The target, a UspA domain-containing protein from Verrucomicrobiota: MTALFIIDGLPLEDRRAKEALRIAAGIGVWGKVRPTLCFTRAGGQALGQAEDEELRRYIHLLRETAGGLFTRAPEEPDGLLRHTDEAGLAKLINDTDTVLRF

The starting antibody Fv: VH: QVQLVQSGAEVKKPGASVKVSCKASGYTFTSYLMHWVRQAPGQGLEWMGYILPGYGITSYHQNFKDRVTMTRDTSISTAYMELSRLRSDDTAVYYCARAHLLKTENPFFSIWGQGTTVTVSS VL: DIVMSQSPSSLSASVGDRVTITCKSSQSVYYSIFGQEVLAWYQQKPGKSPKLLIYWASTRASGVPDRFSGSGSGTDFTLTISSLQPEDFATYYCQQIKYDTTFGQGTKLEIK

Backbone model:
């Protein structure tokens, strides 16, 4: 089973966006539901440099377990999040069993 | 005080369905996994699946996938397990159990409901 | 599914005895992403729901007496009760949570 998490908020500032990462990481480590994430605003450098220990742990788990980590924000050199456009996001939505938006 | 209180005993005929409830209190119902485990008389524990109540995300054991439905009502902090097409070997005590979502915390079953006896007889 | 095999299936012992119960999994329950053995032990008394005793193979749950200890790694795990008390009469189950969780078949402990 696959689930797409569309995350509109900035995880360092928005409790719902951080909760989305917790849910996705947690589901992913159980191995039955594979999460895919697409951020609409957040870039990979901000997430990779987070001072929040919990957020860093969630990102670490997702790098090991997620089906993909995407952003609509401009692609960054660090490679944490892969850029996708509107057509790419539409394909992700169409290819997953469940879509959740935060 | 964290507590899970389950619905009362049920007697059913083969082919019927049963829906067991599990009312949670003392914690944020939507943020933890709710597991369902059953135990036939004189037998061990058998995991059936889980639900994440906040978002209705479920995962079922293959043995139950075609007959079990796990749902919730977040307004009353209650989880439900429904088992259809009952057989006599579905006679068991059915437990709900709360676990942390993340395996890096304590993901084991530290809080259990009191159990609901379901008897399936012809 | 990972098969969890407990031994013995039952035993009788006297108050004050040291008791050892083993659990063997059909494959490793070490989850490398976390560096942890994803194994627990439960106590269940007649007519009651299970109670978590040990998690992460060796960590004692809150309120559990220090006479209970867990050890082992990979596929071989042990629950030890160092000095049996009358209230330790119960059935004990191991559990793995690496994949779809499975329980051992149980070990019934009777106190003489």
């Amino acid at each position: 089973m696959t689930a797409l998490f569309i995350i509109d908020g900035l995880p360092l500032e928005d409790r719902r966006a951080k909760e989305a990462l917790r849910i996705a990481a947690g589901i992913g480590v159980w191995g039955k539901v594979r999460p895919t994430l697409c951020f609409t605003r957040a870039g990979g450098q901000a997430l990779g440099q987070a001072e929040d220990e919990e957020l860093r742990r969630y990102i670490h788990l997702l790098r090991e377990t997620a089906g993909g980590l995407f952003t609509r924000a401009p692609e960054e050199p660090d490679g944490l999040l892969r850029h996708t456009d509107e057509a790419g996001l539409a394909k992700l939505i169409n290819d997953t069993d469940t879509v959740l938006r935060f | 005080q964290v507590q899970l209180v389950q619905s009362g005993a049920e007697v059913k005929k083969p082919g019927a369905s049963v829906k067991v409830s599990c009312k949670a209190s003392g914690y944020t119902f939507t943020s933890y996994l709710m597991h369902w485990v059953r135990q036939a008389p004189g037998q061990g524990l058998e995991w059936m699946g889980y639900i994440l109540p906040g978002y209705g995300i479920t995962s079922y054991h293959q043995n139950f996938k075609d007959r079990v439905t796990m749902t919730r009502d977040t307004s009353i902090s209650t989880a439900y397990m429904e088992l259809s097409r009952l057989r006599s070997d579905d006679t068991a005590v059915y437990y709900c159990a709360r676990a942390h979502l993340l395996k890096t915390e304590n993901p084991f079953f530290s809080i259990w409901g009191q159990g609901t006896t379901v008897t399936v007889s012809s | 599914d990972i098969v969890m095999s407990q031994s013995p299936s039952s035993l009788s012992a006297s108050v004050g005895d040291r008791v050892t119960i083993t659990c063997k999994s059909s494959q490793s329950v070490y989850y490398s992403i976390f560096g942890q053995e994803v194994l627990a032990w439960y106590q269940q008394k007649p007519g009651k729901s299970p109670k978590l005793l040990i998690y992460w193979a060796s960590t004692r749950a809150s309120g559990v007496p220090d006479r209970f200890s867990g050890s082992g790694s990979g596929t071989d795990f042990t629950l030890t009760i160092s000095s049996l008390q009358p209230e330790d009469f119960a059935t004990y189950y191991c559990q793995q949570i690496k994949y779809d969780t499975t329980f051992g078949q149980g070990t019934k402990l009777e106190i003489k």

The site centres on a target helix running from Arg22 to Trp30, with Lys32 just beyond it, a second helix bearing Tyr58 and Leu61, and a strand ending at Phe102. Numbering is sequential along each chain; antibody residues are marked VH or VL, and all others are the target's. Structures and outcomes alike are computed, with nothing measured in a lab. Each design is compared with its parent, the best so far.

Q: VH Tyr50 grazes target Trp30, Lys32 and Val33, while VL Phe34 rests on Val29 and Leu61. What is the predicted effect of VH Y50H + VL F34W on binding?

A: Negative. The complex cannot be modelled with confidence, and neither mutation can be blamed alone.

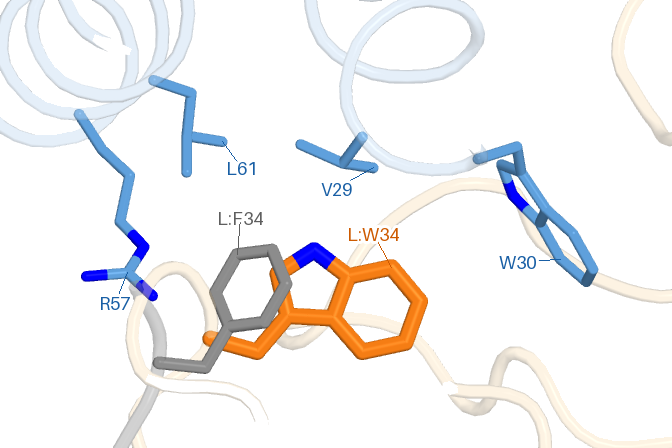
VL F34W is shown with the old side chain gray, the new one orange, and target Val29, Trp30, Arg57 and Leu61 blue. The close-ups each come from a single predicted structure, whose polar contacts are dashed; the text counts only contacts that most of the models share.

Q: VH Ile57 touches target Ile27, and VL Asp100 forms a salt bridge with Lys32. Would VH I57L + VL D100S be a stronger or a weaker candidate?

A: Neither; predicted binding seems equivalent. VH Leu57 adds Thr98 and Leu100, while VL Ser100 loses the bridge. The extra packing may offset that loss.

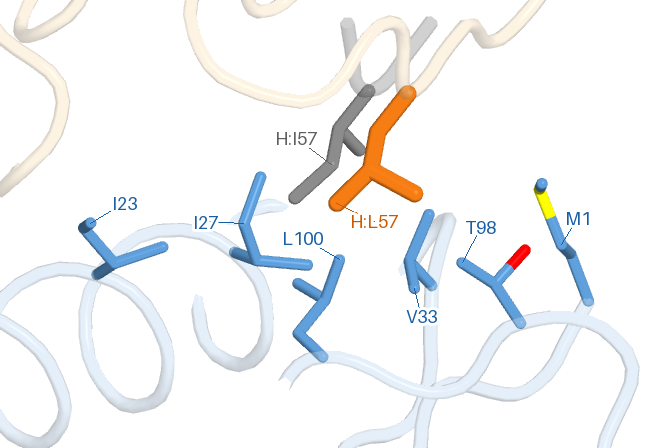
VH I57L is shown with target Ile23, Ile27, Thr98 and Leu100.

Q: VH Ser110, in CDR-H3, makes no lasting target contact. Is VH S110D expected to harm or help?

A: Neither, apparently. The aspartate also stays clear of the target, so its charge probably matters little.

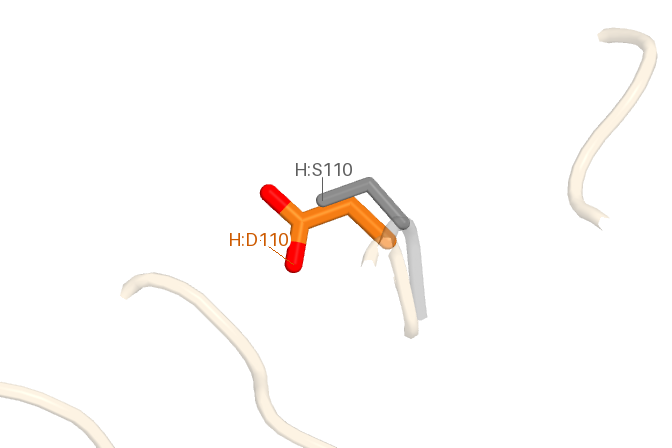
VH S110D has no target residue near enough to draw.

Q: VL Phe34, in CDR-L1, lies against target Val29 and Leu61. What verdict would you give VL F34M?

A: Neutral; modelled binding is flat. Methionine finds no steady contact, suggesting that the ring's packing is dispensable.

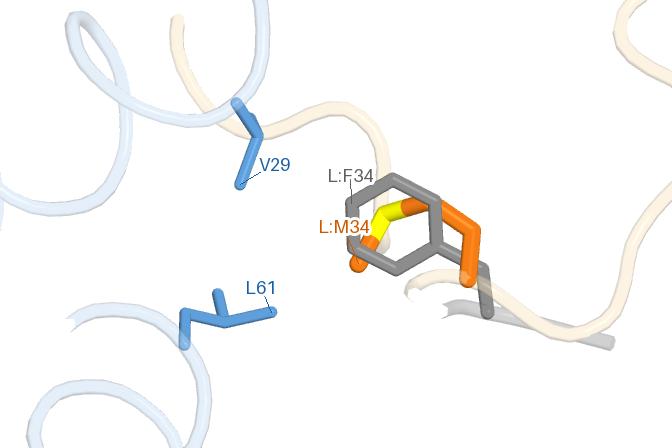
VL F34M appears beside target Val29 and Leu61.

Q: VH Leu102, in CDR-H3, meets target Ala25, Gly26 and Tyr58. What is the computed effect of VH L102M?

A: Neutral. Methionine keeps all three contacts, as seems reasonable for a flexible, nonpolar side chain of similar size.

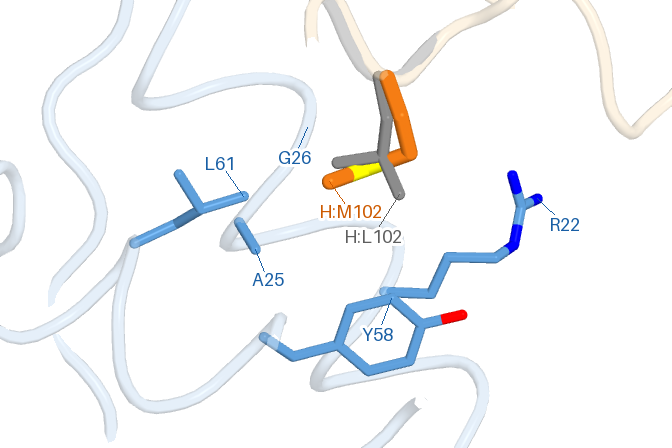
VH L102M is drawn with target Ala25, Gly26 and Tyr58.

Q: VH Leu101 covers target Arg22, Ile23 and Gly26, and its backbone hydrogen-bonds to Trp30. Would VH L101P bind more strongly or more weakly?

A: Far more weakly, by prediction. No reliable arrangement emerges. Proline restricts the backbone and lacks an amide hydrogen, so it may distort this part of CDR-H3.

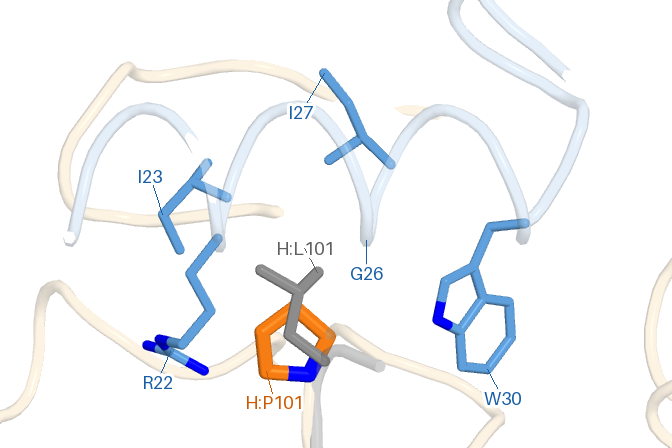
VH L101P is shown with target Arg22, Ile23, Gly26 and Trp30.

Q: VH Ser31, in CDR-H1, hydrogen-bonds through its backbone to target Arg22. Is VH S31E harmful or helpful?

A: Neither, the prediction suggests. The bond survives, presumably because it needs no particular side chain, and the like charge of nearby Glu19 seems tolerated.

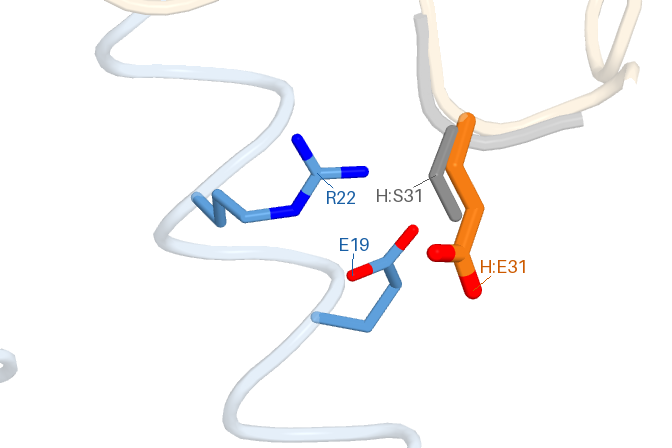
VH S31E appears beside target Glu19 and Arg22.

Q: VH Leu101 and VH Leu102 both press on the target helix around Gly26. What is the verdict on VH L101I + VH L102V?

A: Unfavourable; predicted binding goes down. There is no dependable structure to inspect. Both replacements branch next to the backbone and may fit the helix poorly, but their effects cannot be separated.

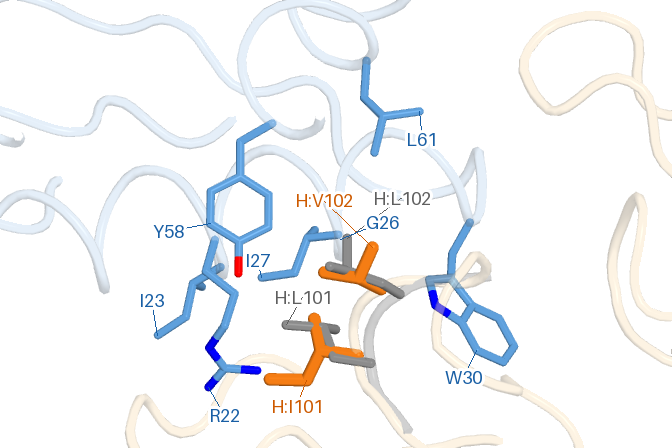
VH L101I + VH L102V is drawn with target Arg22, Gly26, Trp30 and Tyr58.

Q: VH Thr104, in CDR-H3, only brushes target Arg57. How does VH T104Q affect modelled binding?

A: Neutrally. Glutamine lies against Arg57 and hydrogen-bonds to it, perhaps gaining no more than it gives up in bonds to water.

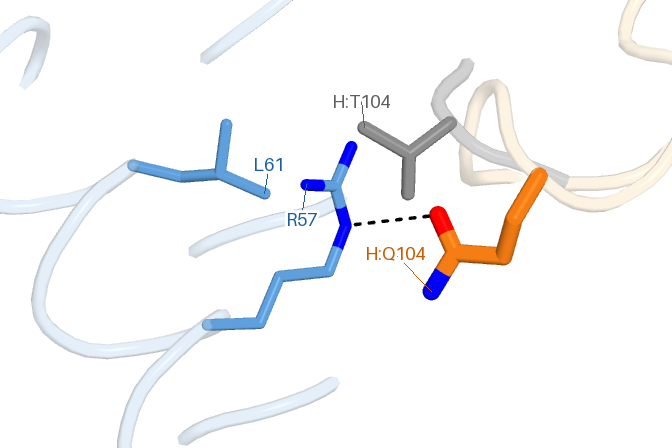
VH T104Q is shown with target Arg57 and Leu61.

Q: The parent still has VL Phe34 against target Val29 and Leu61. Would VL F34I make a stronger or a weaker candidate?

A: Stronger, it seems from the prediction, and it becomes the parent. The isoleucine has no steady contact here, although VH Ile57 now reaches Leu100. The contacts do not explain why it outperforms methionine.

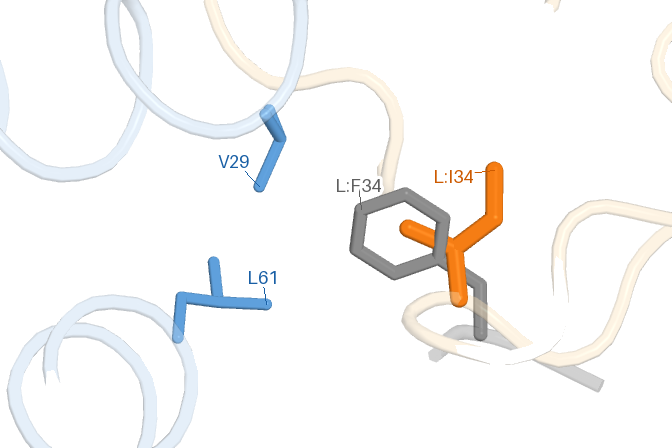
VL F34I appears beside target Val29 and Leu61.

Q: VH Lys103, in CDR-H3, lies along target Val29 and Trp30 and hydrogen-bonds to the Val29 backbone. Is VH K103W predicted to be harmful or helpful?

A: Helpful, apparently, and it is carried forward. Tryptophan touches Ala25, Val29, Trp30, Arg57 and Leu61. Its broad ring spans both helices, which probably outweighs the lost hydrogen bond and some contacts lost elsewhere.

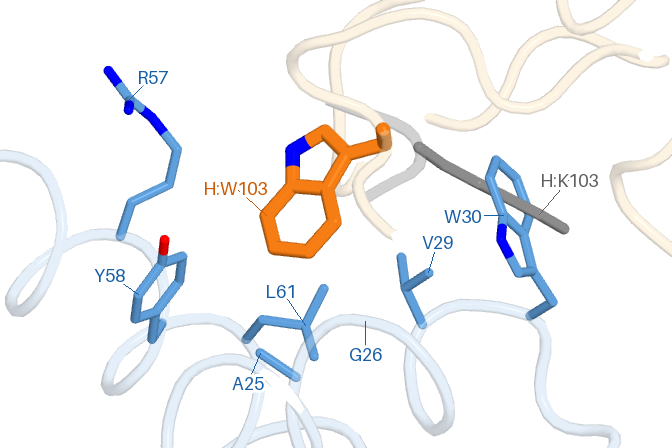
VH K103W is drawn with target Ala25, Val29, Trp30, Arg57 and Leu61.

Q: In this parent, VH Leu101 sits on target Ile23 and Gly26. What verdict does VH L101F earn?

A: Unfavourable; computed binding falls. Phenylalanine keeps both contacts and adds Arg22, so the problem may be shape: a rigid ring could sit awkwardly against the helix.

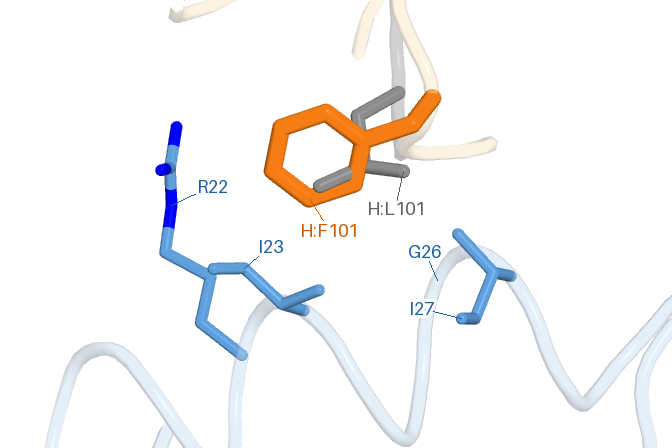
VH L101F is shown with target Arg22, Ile23, Gly26 and Ile27.

Q: VH Leu102 now contacts target Arg22 and Tyr58. What is the expected effect of VH L102Y on binding?

A: Negative. Tyrosine keeps Tyr58 and trades Arg22 for Ala25, Gly26 and Leu61. Since an earlier parent tolerates methionine, the ring's bulk or its polar hydroxyl may be the cost.

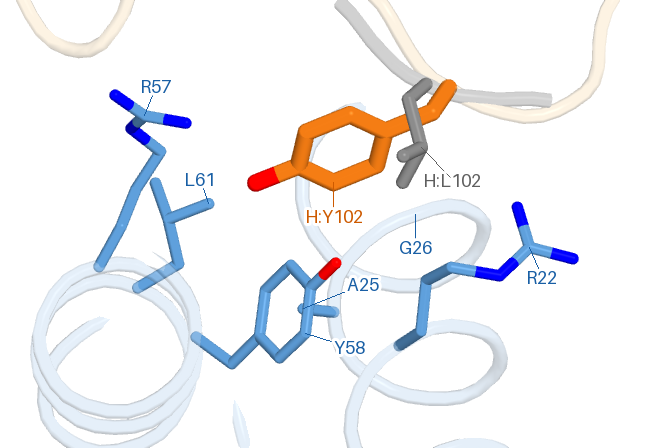
VH L102Y appears with target Ala25, Gly26, Tyr58 and Leu61.

Q: VH Ser59, in CDR-H2, touches target Lys32, and VL Ile34 now meets Trp30. Would VH S59R + VL I34V be a stronger or a weaker candidate?

A: Much weaker, as modelled. Arginine puts a positive charge beside Lys32, which loses its contact with VH Trp47, and valine only skims Val29. Repulsion is plausible, but reduced packing may contribute too.

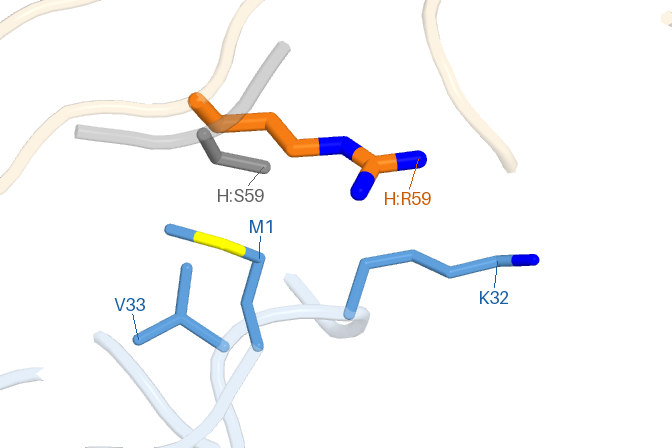
VH S59R is drawn with target Met1, Lys32 and Val33.

Q: VH Tyr55, in CDR-H2, hydrogen-bonds to target Glu19 and leans on Ile23, Leu100 and Phe102, while VH Thr104 rests against Arg57. Is VH Y55R + VH T104D harmful or helpful?

A: Helpful, the prediction suggests, and both mutations join the parent. VH Arg55 keeps Phe102 and hydrogen-bonds to the Arg101 backbone, while VH Asp104 forms a salt bridge with Arg57. That charge pairing may offer more than the uncharged glutamine does, though neither mutation is tested alone.

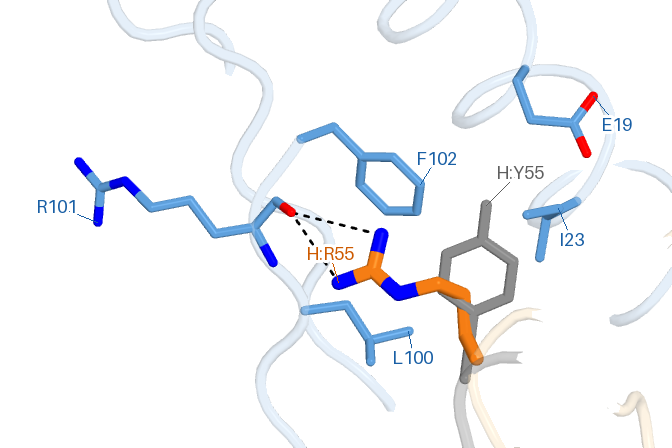
VH Y55R is shown with target Glu19, Ile23, Leu100, Arg101 and Phe102.

Q: VL Asp100, in CDR-L3, holds its salt bridge with target Lys32. What verdict would you give VL D100Y?

A: Unfavourable; predicted binding drops sharply. Tyrosine touches Lys32 without pairing with its charge, and contacts elsewhere with Ile27, Val29 and Trp30 are lost. Serine's tolerance in an earlier paired design suggests that bulk matters here, beyond the missing bridge.

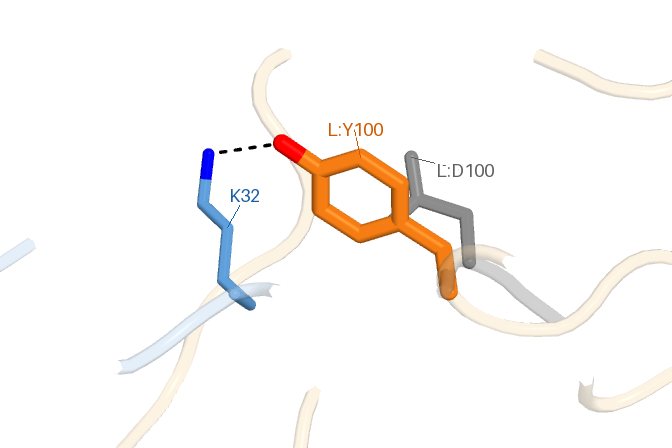
VL D100Y appears beside target Lys32.

Q: VL Ile33, in CDR-L1, touches target Glu64. What is the computed effect of VL I33L?

A: Neutral. Leucine keeps Glu64 and adds Leu61, probably too small a change to matter, so the parent stays.

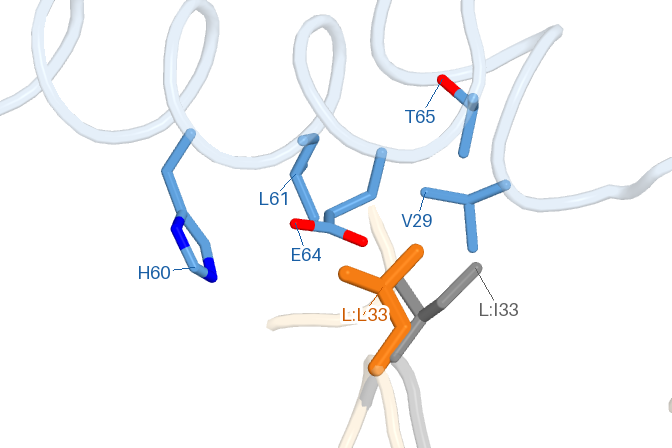
VL I33L is drawn with target Leu61, Glu64 and Thr65.

The best design, predicted to bind far better than the start, carries VL F34I + VH K103W + VH Y55R + VH T104D: VH: QVQLVQSGAEVKKPGASVKVSCKASGYTFTSYLMHWVRQAPGQGLEWMGYILPGRGITSYHQNFKDRVTMTRDTSISTAYMELSRLRSDDTAVYYCARAHLLWDENPFFSIWGQGTTVTVSS VL: DIVMSQSPSSLSASVGDRVTITCKSSQSVYYSIIGQEVLAWYQQKPGKSPKLLIYWASTRASGVPDRFSGSGSGTDFTLTISSLQPEDFATYYCQQIKYDTTFGQGTKLEIK

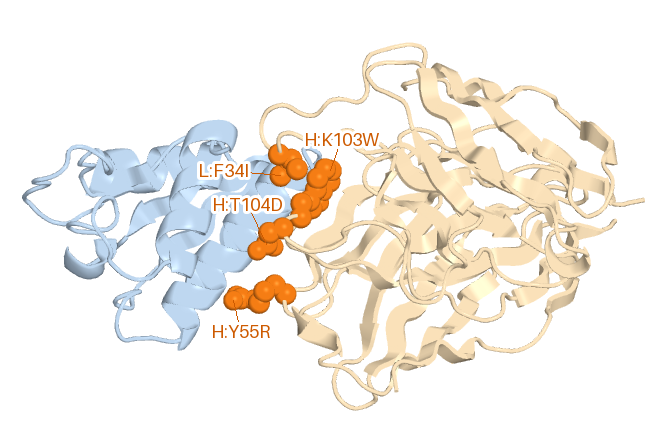
The whole final complex shows the target in pale blue, the antibody in pale orange, and side chains that differ from the start as orange spheres.

The predictions favour a nonpolar CDR-H3 core against the target's helices: leucine at VH 101, leucine or methionine at VH 102, and tryptophan at VH 103. Target Trp30 is the hub, surrounded by VH Leu33, VH His35, VH Trp103 and VL Ile97, among others. At VL 34, near target Val29, isoleucine is preferred to phenylalanine or methionine.

Around that core, the predictions favour aspartate at VH 104, facing target Arg57, together with arginine at VH 55, reaching the terminal strand. Small or acidic side chains, such as VH Ser59 and VL Asp100, appear to suit target Lys32.

They argue against proline or phenylalanine at VH 101 and tyrosine at VH 102 or VL 100. Less certainly, because the evidence comes from paired mutations, they also discourage positive charge beside target Lys32 and branching next to the backbone at VH 101 and VH 102. Touching more of this target does not by itself improve predicted binding; shape and charge seem to matter more.